The target was flagellar protein FliT from Clostridium.

Target sequence: MSFWKEAIKLENLFLEYLEKDMFEEFNKHIKEREEFYNRHASEDSSEVAKFLNSNEYKEINKKVNDLYELKKDAIKKEIKELALSHKAAQEYRNNSFNGISYFSKKV

Starting nanobody, numbered sequentially along the chain: EVQLVESGGGLVQTGGSLRLSCTASGSIIRTNLMGWYRQVPGTQYELVAGIFTSGSTLYEDSVKGRFTISRDNAKNTLYLQMNSLKPEDTGMYYCAGGLGGPSRGSWGQGTQVTVSS

A model of the two together, with the target as the first chain:
């Protein structure tokens, strides 16, 4: 398989991992991507630079970056909502529990 | 959001030299594959040079032998040494991580390079 075809396949794999919520595989793939380009650049750095300046690469890379940011924002929102839920439950329990819990100290 | 700040641009004569610098608010330069990009307004961005975490480099054909990308991990700084400058090198220069090119929030203001004939 040519470098160009392998690179397109490698970049599209990021998109697949994000679409399927396979975040551990996505993170491992970041290192595999760097190793791939480094290996090919040692043989022909001009070909690698040409691909990274191609419209094909730029289109895929934009899709990956946009989806990554969307997924990251969604996860941050979920974590924040979960943290607020735990805090609310803790405050409810403390207030219902004789009102003498020391966690009344202000923060 | 990581902040990347480019500097070192200016006006130079053909055949002159400039050294661009890029600093980051975090460790991105030290821990990531990094690149320099350039753009003339109304055109697409162009990758000029890249440096892998291994220290290996790559260059766009028109700058090969004239430009040198490097990093100083102690200073968390990325450099682009530009020699034998040509009018065609004129543009706004940006640094970015991950060979991602322009994406929302990944680029700073850039530093202008203008090469007069």
């Amino acid at each position: 398989m040519s470098f160009w075809k392998e690179a397109i396949k490698l970049e599209n794999l990021f998109l697949e991992y994000l679409e399927k919520d396979m975040f551990e595989e996505f993170n491992k793939h970041i290192k595999e991507r760097e190793e791939f380009y480094n290996r090919h650049a040692s043989e022909d750095s001009s070909e690698v630079a040409k691909f990274l300046n191609s419209n094909e690469y730029k289109e895929i890379n934009k899709k990956v970056n946009d989806l990554y940011e969307l997924k990251k924002d969604a996860i941050k929102k979920e974590i924040k909502e979960l943290a607020l839920s735990h805090k609310a439950a803790q405050e409810y329990r403390n207030n219902s529990f004789n009102g003498i819990s020391y966690f009344s100290k202000k923060v | 959001e990581v902040q990347l700040v480019e500097s070192g641009g200016g006006l130079v004569q053909t055949g002159g030299s400039l050294r661009l610098s890029c600093t980051a608010s975090g460790s991105i330069i030290r821990t990531n594959l990094m690149g320099w990009y350039r753009q003339v307004p109304g055109t697409q961005y162009e990758l000029v040079a890249g440096i892998f975490t291994s220290g290996s480099t790559l260059y766009e054909d028109s700058v090969k032998g004239r430009f040198t990308i490097s990093r100083d991990n102690a200073k968390n700084t990325l450099y682009l040494q530009m020699n034998s400058l040509k009018p065609e090198d004129t543009g706004m220069y940006y640094c970015a991580g991950g060979l991602g090119g322009p994406s929302r929030g990944s680029w700073g203001q850039g530093t202008q390079v203008t090469v007069s004939s």

All structures and outcomes here were computed predictions, and no binding was measured.

The first trial made the mutation G101L in CDR3, where the glycine had only grazed target N61. Predicted affinity increased sharply. The leucine packed against target I30, while the binder's L99 gained packing on target R33 and Y37. A branched, greasy side chain probably covered hydrophobic surface that glycine had left bare. G101L was carried forward.

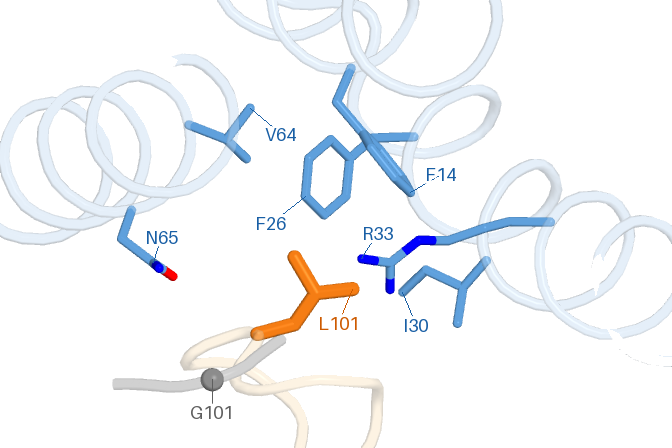
G101L near target F14, I30 and R33, with the old side chain gray, the new one orange and target residues blue. Here and below, any dashes link polar atoms that lie close in one sampled model; the text follows the consensus of the predictions, so the two can differ.

Next came L33N in CDR1. The leucine had packed on target E34 and made a backbone hydrogen bond to it. The variant underperformed in silico and was dropped. Asparagine hardly reached E34, so it may have given up the leucine's contact without supplying a polar one in return.

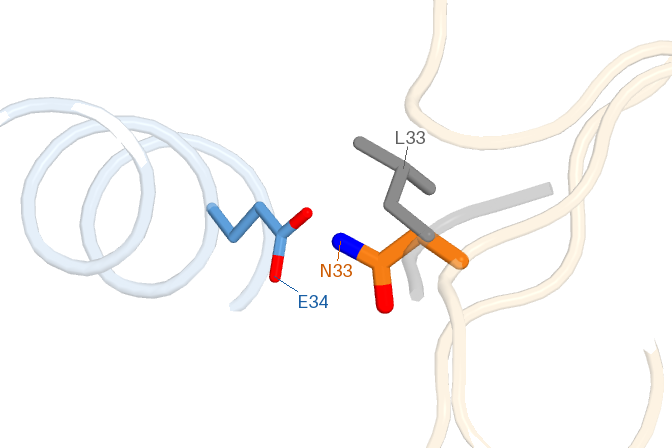
L33N beside target E34.

N32R and L33K changed CDR1 together, replacing an asparagine that brushed target E34 and the leucine that packed on it. The pair was predicted to bind much more weakly. The arginine packed on and hydrogen-bonded to target Y102, but the lysine sat close to target R33, and CDR3 lost packing on target N65 and Y68. Repulsion between positive charges may have contributed, though neither mutation was tested alone.

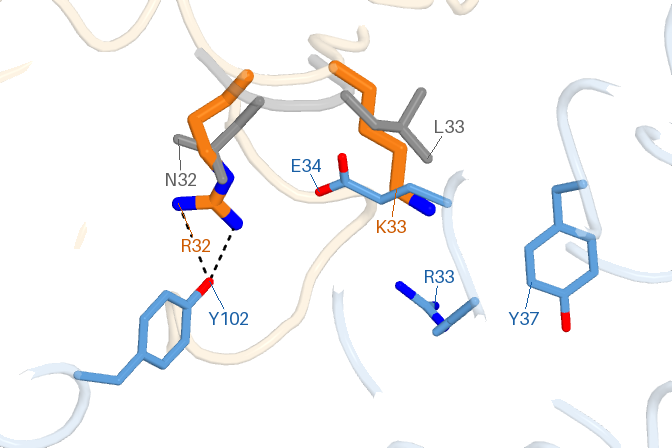
N32R and L33K with target R33, E34 and Y102.

L101V shortened the CDR3 leucine that rested on target I30. This was expected to hurt badly. The pose shifted, and the valine only skimmed target N61 and N65. Being one carbon shorter and branched nearer the backbone, it probably could not reach the hydrophobic patch.

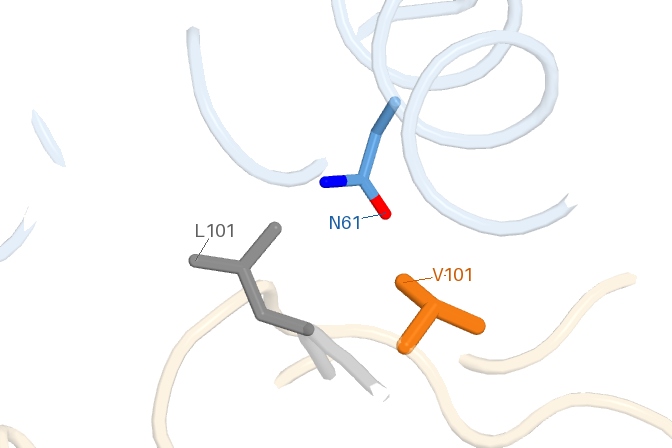
L101V near target N61, with the old binder overlaid on the new pose.

The following trial paired Y59D in CDR2 with S103W in CDR3. The tyrosine had lightly touched target A49, and the serine had packed on target Y68. Predicted affinity fell steeply. Tryptophan packed on target F26, I30 and Y68, the aspartate remained peripheral, and the binder's L33 lost its backbone hydrogen bond to target E34. These contacts did not readily explain so large a drop.

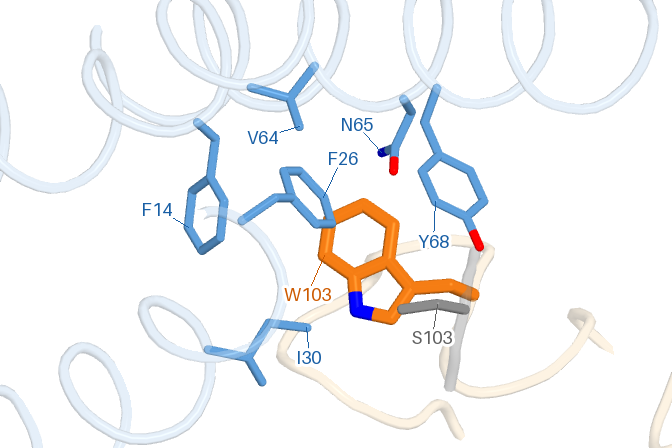
S103W among target F26, I30 and Y68.

L58I and L99R replaced a CDR2 leucine lying on target V48 and A49 and a CDR3 leucine lying on target R33, Y37 and L52. In silico, the combination underperformed by a wide margin. Isoleucine packed on target S45 and V48, while arginine reached target F14, V64 and N65. The pose moved and the binder's L101 came off target I30, so the long, charged arginine may have displaced a useful contact.

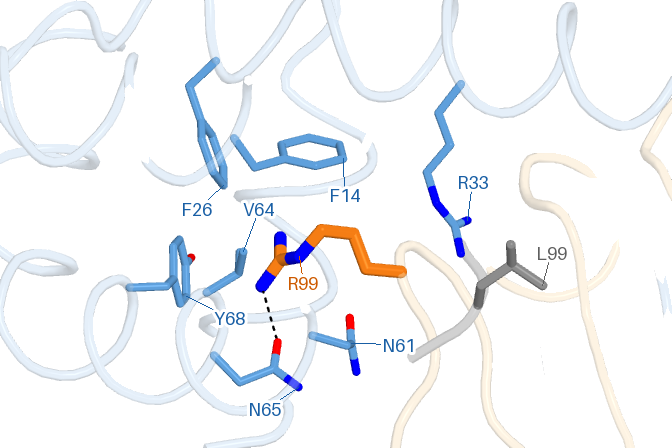
L99R with target F14, V64 and N65.

P102S exchanged the CDR3 proline that packed on target N65 and Y68. Much weaker binding was predicted, and no reliable pose emerged. Proline restricts the backbone and offers a nonpolar ring, so serine may have cost the loop both shape and packing.

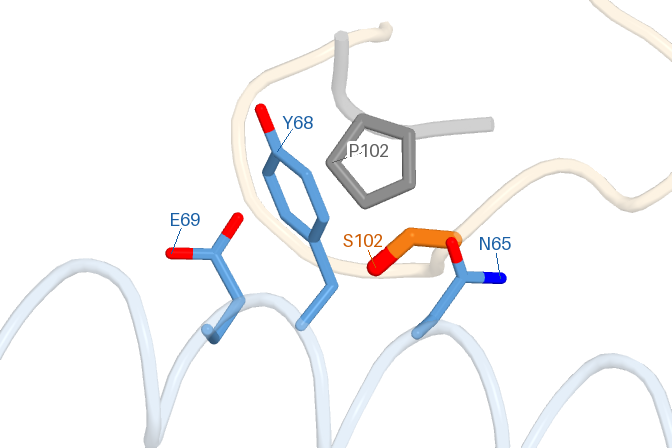
P102S placed on the earlier design's pose, near target N65 and Y68.

Back in CDR1, T31R changed a threonine with no lasting target contact, and L33S changed the leucine on target E34. Predicted affinity stayed about level, and the best design so far was retained. The arginine found no steady partner, but the serine hydrogen-bonded to E34, perhaps making up for the lost packing.

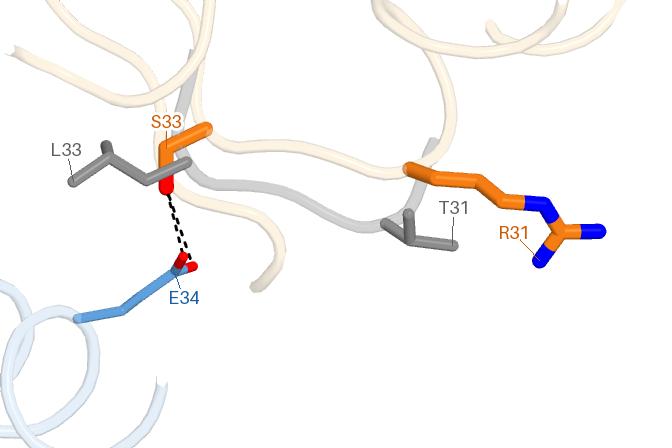
T31R and L33S with target E34.

L33P altered the same leucine, alongside S56N in CDR2, where serine had hydrogen-bonded to target N38. This design was predicted to bind more tightly. Proline kept the packing on target E34, and asparagine bonded to the side chain and backbone of N38 and to target S42. The longer amide plausibly suited this polar stretch of helix, and proline may have stiffened CDR1, but their contributions could not be separated. Both joined G101L in the best design so far.

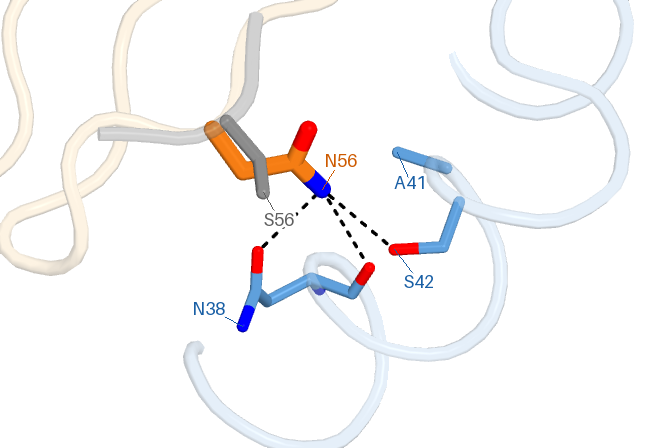
S56N beside target N38, A41 and S42.

F52N and P102K were then tried together. The CDR2 phenylalanine had lain across target E34, Y37, N38 and A41, and the CDR3 proline had packed on target N65 and Y68, its backbone bonding to target Y102. The pair was expected to hurt severely. The model could not place the binder with confidence, possibly because polar side chains had replaced packing rings in both loops.

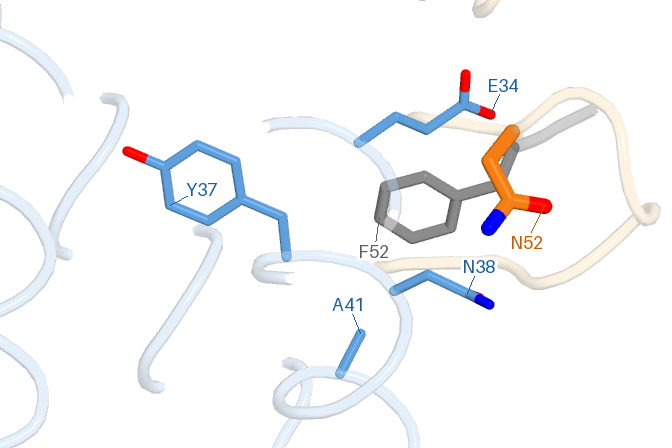
F52N placed on the earlier design's pose, facing target E34, Y37, N38 and A41.

Another trial combined Y59M, at a tyrosine on the fringe of target S45, S46 and A49, with P102R, at the proline on target N65 and Y68. Predicted affinity decreased greatly, and the pose was uncertain. That matched the other proline replacements at 102, although the methionine could have contributed.

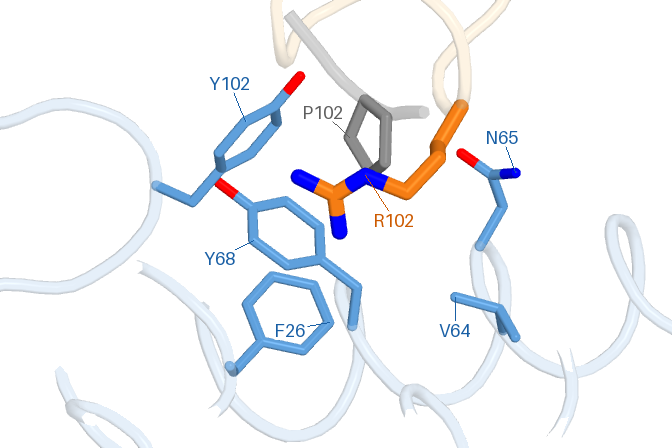
P102R placed on the earlier design's pose, near target N65, Y68 and Y102.

P33R and S54A swapped the CDR1 proline on target E34 and a CDR2 serine that hydrogen-bonded to target N38. The variant was predicted to bind far more weakly. Arginine formed a salt bridge with E34, but alanine had no hydroxyl for N38, and the binder's N56 lost its bond to that residue's backbone. The new charge pair may have been poor compensation for a disrupted hydrogen-bond network.

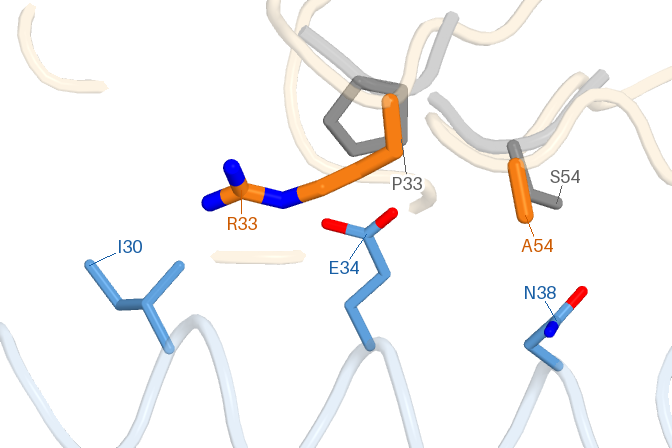
P33R and S54A with target E34 and N38.

L99T and L101I both fell in CDR3. The first leucine had bonded through its backbone to target R33, and the second had packed on target F14, I30 and R33. The design heavily underperformed in silico, with no dependable pose. Both replacements branch next to the backbone, as valine does, which may have suited this loop poorly.

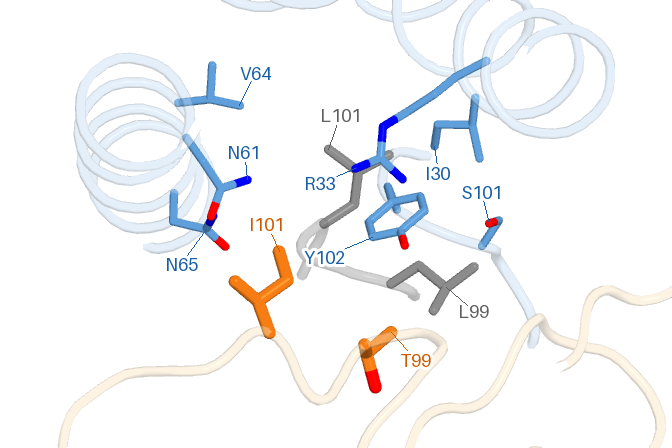
L99T and L101I placed on the earlier design's pose, near target I30, R33 and N61.

F52Y added a hydroxyl to the CDR2 ring that covered target E34, Y37, N38 and A41. A large decrease in predicted affinity followed. Tyrosine packed only on Y37 and N38, while the binder's T53 lost its packing and backbone bond to E34, and its N56 lost target S42. The site probably could not fit the hydroxyl without moving the loop.

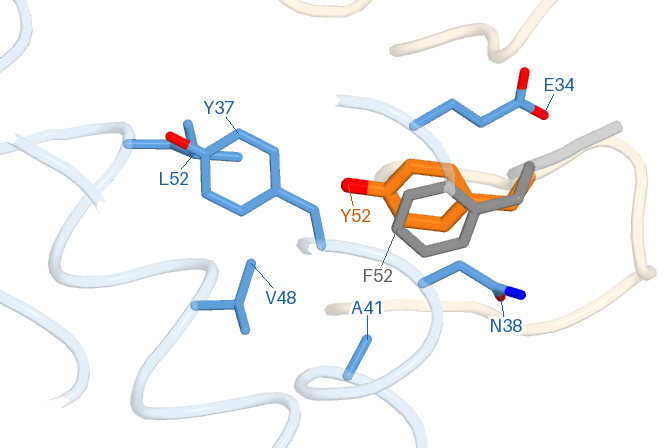
F52Y against target E34, Y37, N38 and A41.

P33L restored leucine in place of the proline on target E34, while L101V trimmed the leucine on target F14, I30 and R33. Together they were expected to hurt. The restored leucine still packed on E34, but valine left the hydrophobic patch and made backbone bonds to target N61 and N65. This again suggested that position 101 needed leucine's reach.

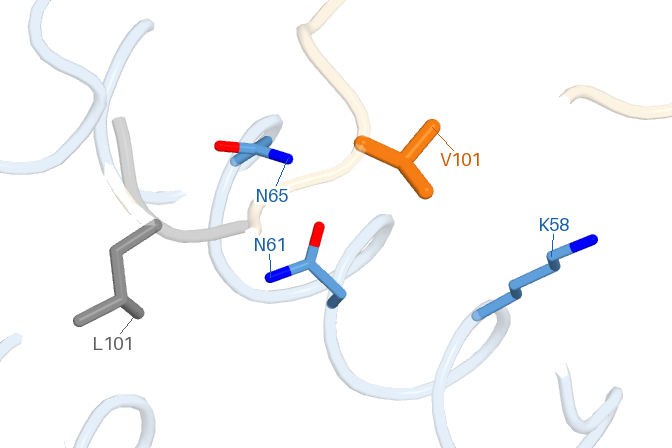
L101V near target N61 and N65, with the old binder overlaid on the new pose.

S103W was next tested alone, at a CDR3 serine that now just brushed target Y102. Predicted affinity was essentially unchanged, and the mutation was not kept. Tryptophan made no stable contact. That cast suspicion on Y59D in the earlier pairing, though the design had changed in between.

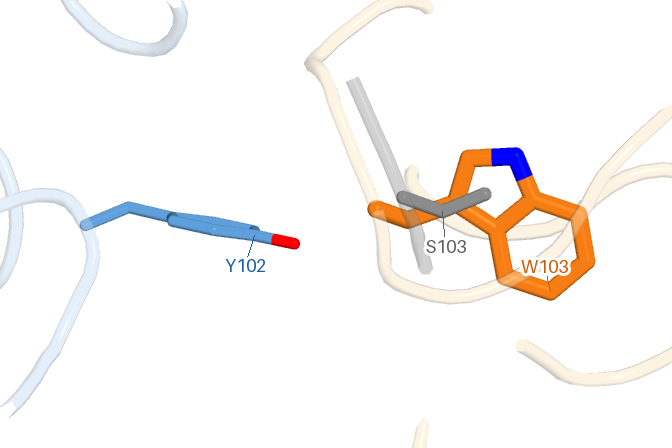
S103W with target Y102.

G98A added a methyl group to a CDR3 glycine whose backbone hydrogen-bonded to target R33. The variant was predicted to bind more weakly. That bond disappeared, and the binder's P102 lost its packing on target Y68. Glycine may have allowed a backbone shape that alanine disfavored.

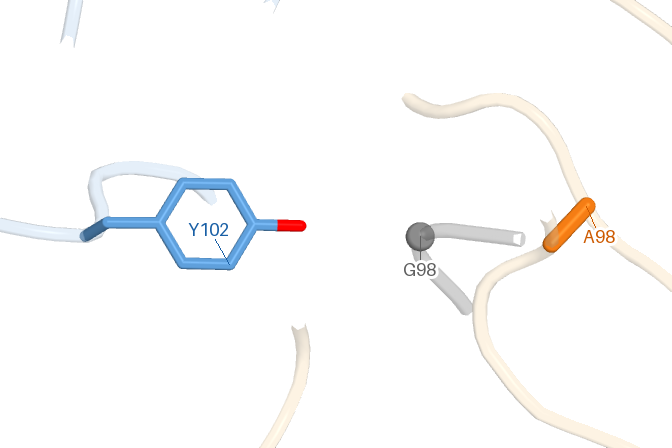
G98A with target Y102.

F52L put leucine in place of the CDR2 phenylalanine spanning target E34, Y37, N38 and A41. It underperformed in silico, though less severely than tyrosine had. Leucine packed only on N38, and the binder's L58 lost contact with target A49. Hydrophobicity alone was apparently no substitute for the broad, flat ring.

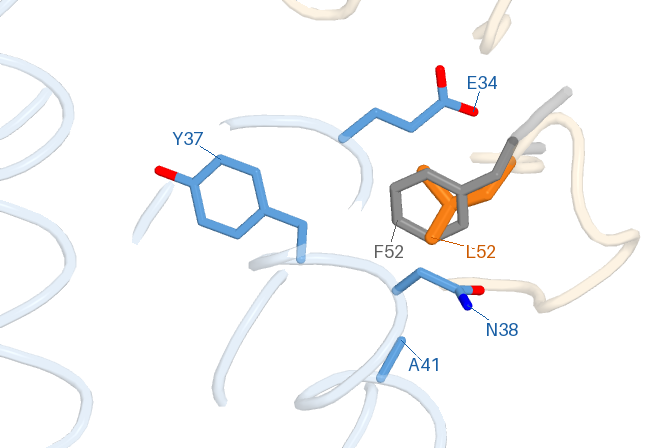
F52L against target E34, Y37, N38 and A41.

The best design overall carried L33P, S56N and G101L. It had a confidently modelled interface and was predicted to bind much more tightly than the starting nanobody.

Final sequence: EVQLVESGGGLVQTGGSLRLSCTASGSIIRTNPMGWYRQVPGTQYELVAGIFTSGNTLYEDSVKGRFTISRDNAKNTLYLQMNSLKPEDTGMYYCAGGLGLPSRGSWGQGTQVTVSS

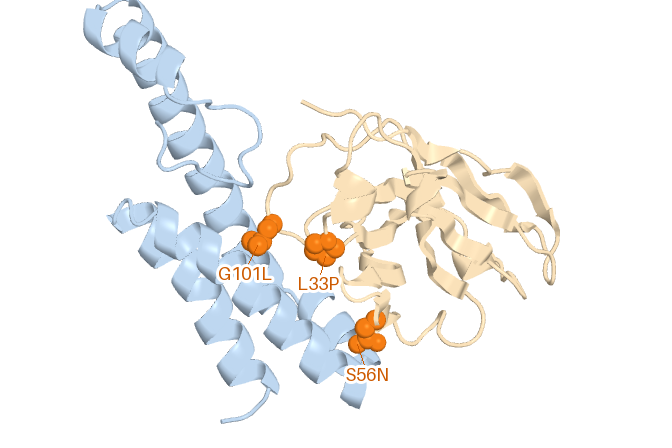
The final complex, with the target pale blue, the binder pale orange and the changed side chains as orange spheres.

Against this target, the predictions favored precisely shaped nonpolar side chains at three binder positions: leucine at 101 reaching target F14, I30 and R33, proline at 102 on target N65 and Y68, and phenylalanine at 52 across target E34 to A41. They also favored glycine at 98, with the CDR3 backbone bonding to target R33, N61 and N65.

Around that packing, the preferred design used small polar residues in CDR2, with T53 bonding to target E34, S54 to target N38, and N56 to target N38 and S42. Proline at 33 packed on E34, though it was only tested alongside S56N. The binder's Q44, Y45, L47, L58 and D61 held the target's stretch from S45 to K58, and apart from L58 they were never varied.

The predictions argued against a shorter side chain at 101, replacing P102 or G98, and either extending or shrinking the ring at 52. Designs with lysine or arginine at 33 or 99 also fared badly, always in combination with another mutation, and a new salt bridge or extra aromatic contact did not guarantee tighter predicted binding.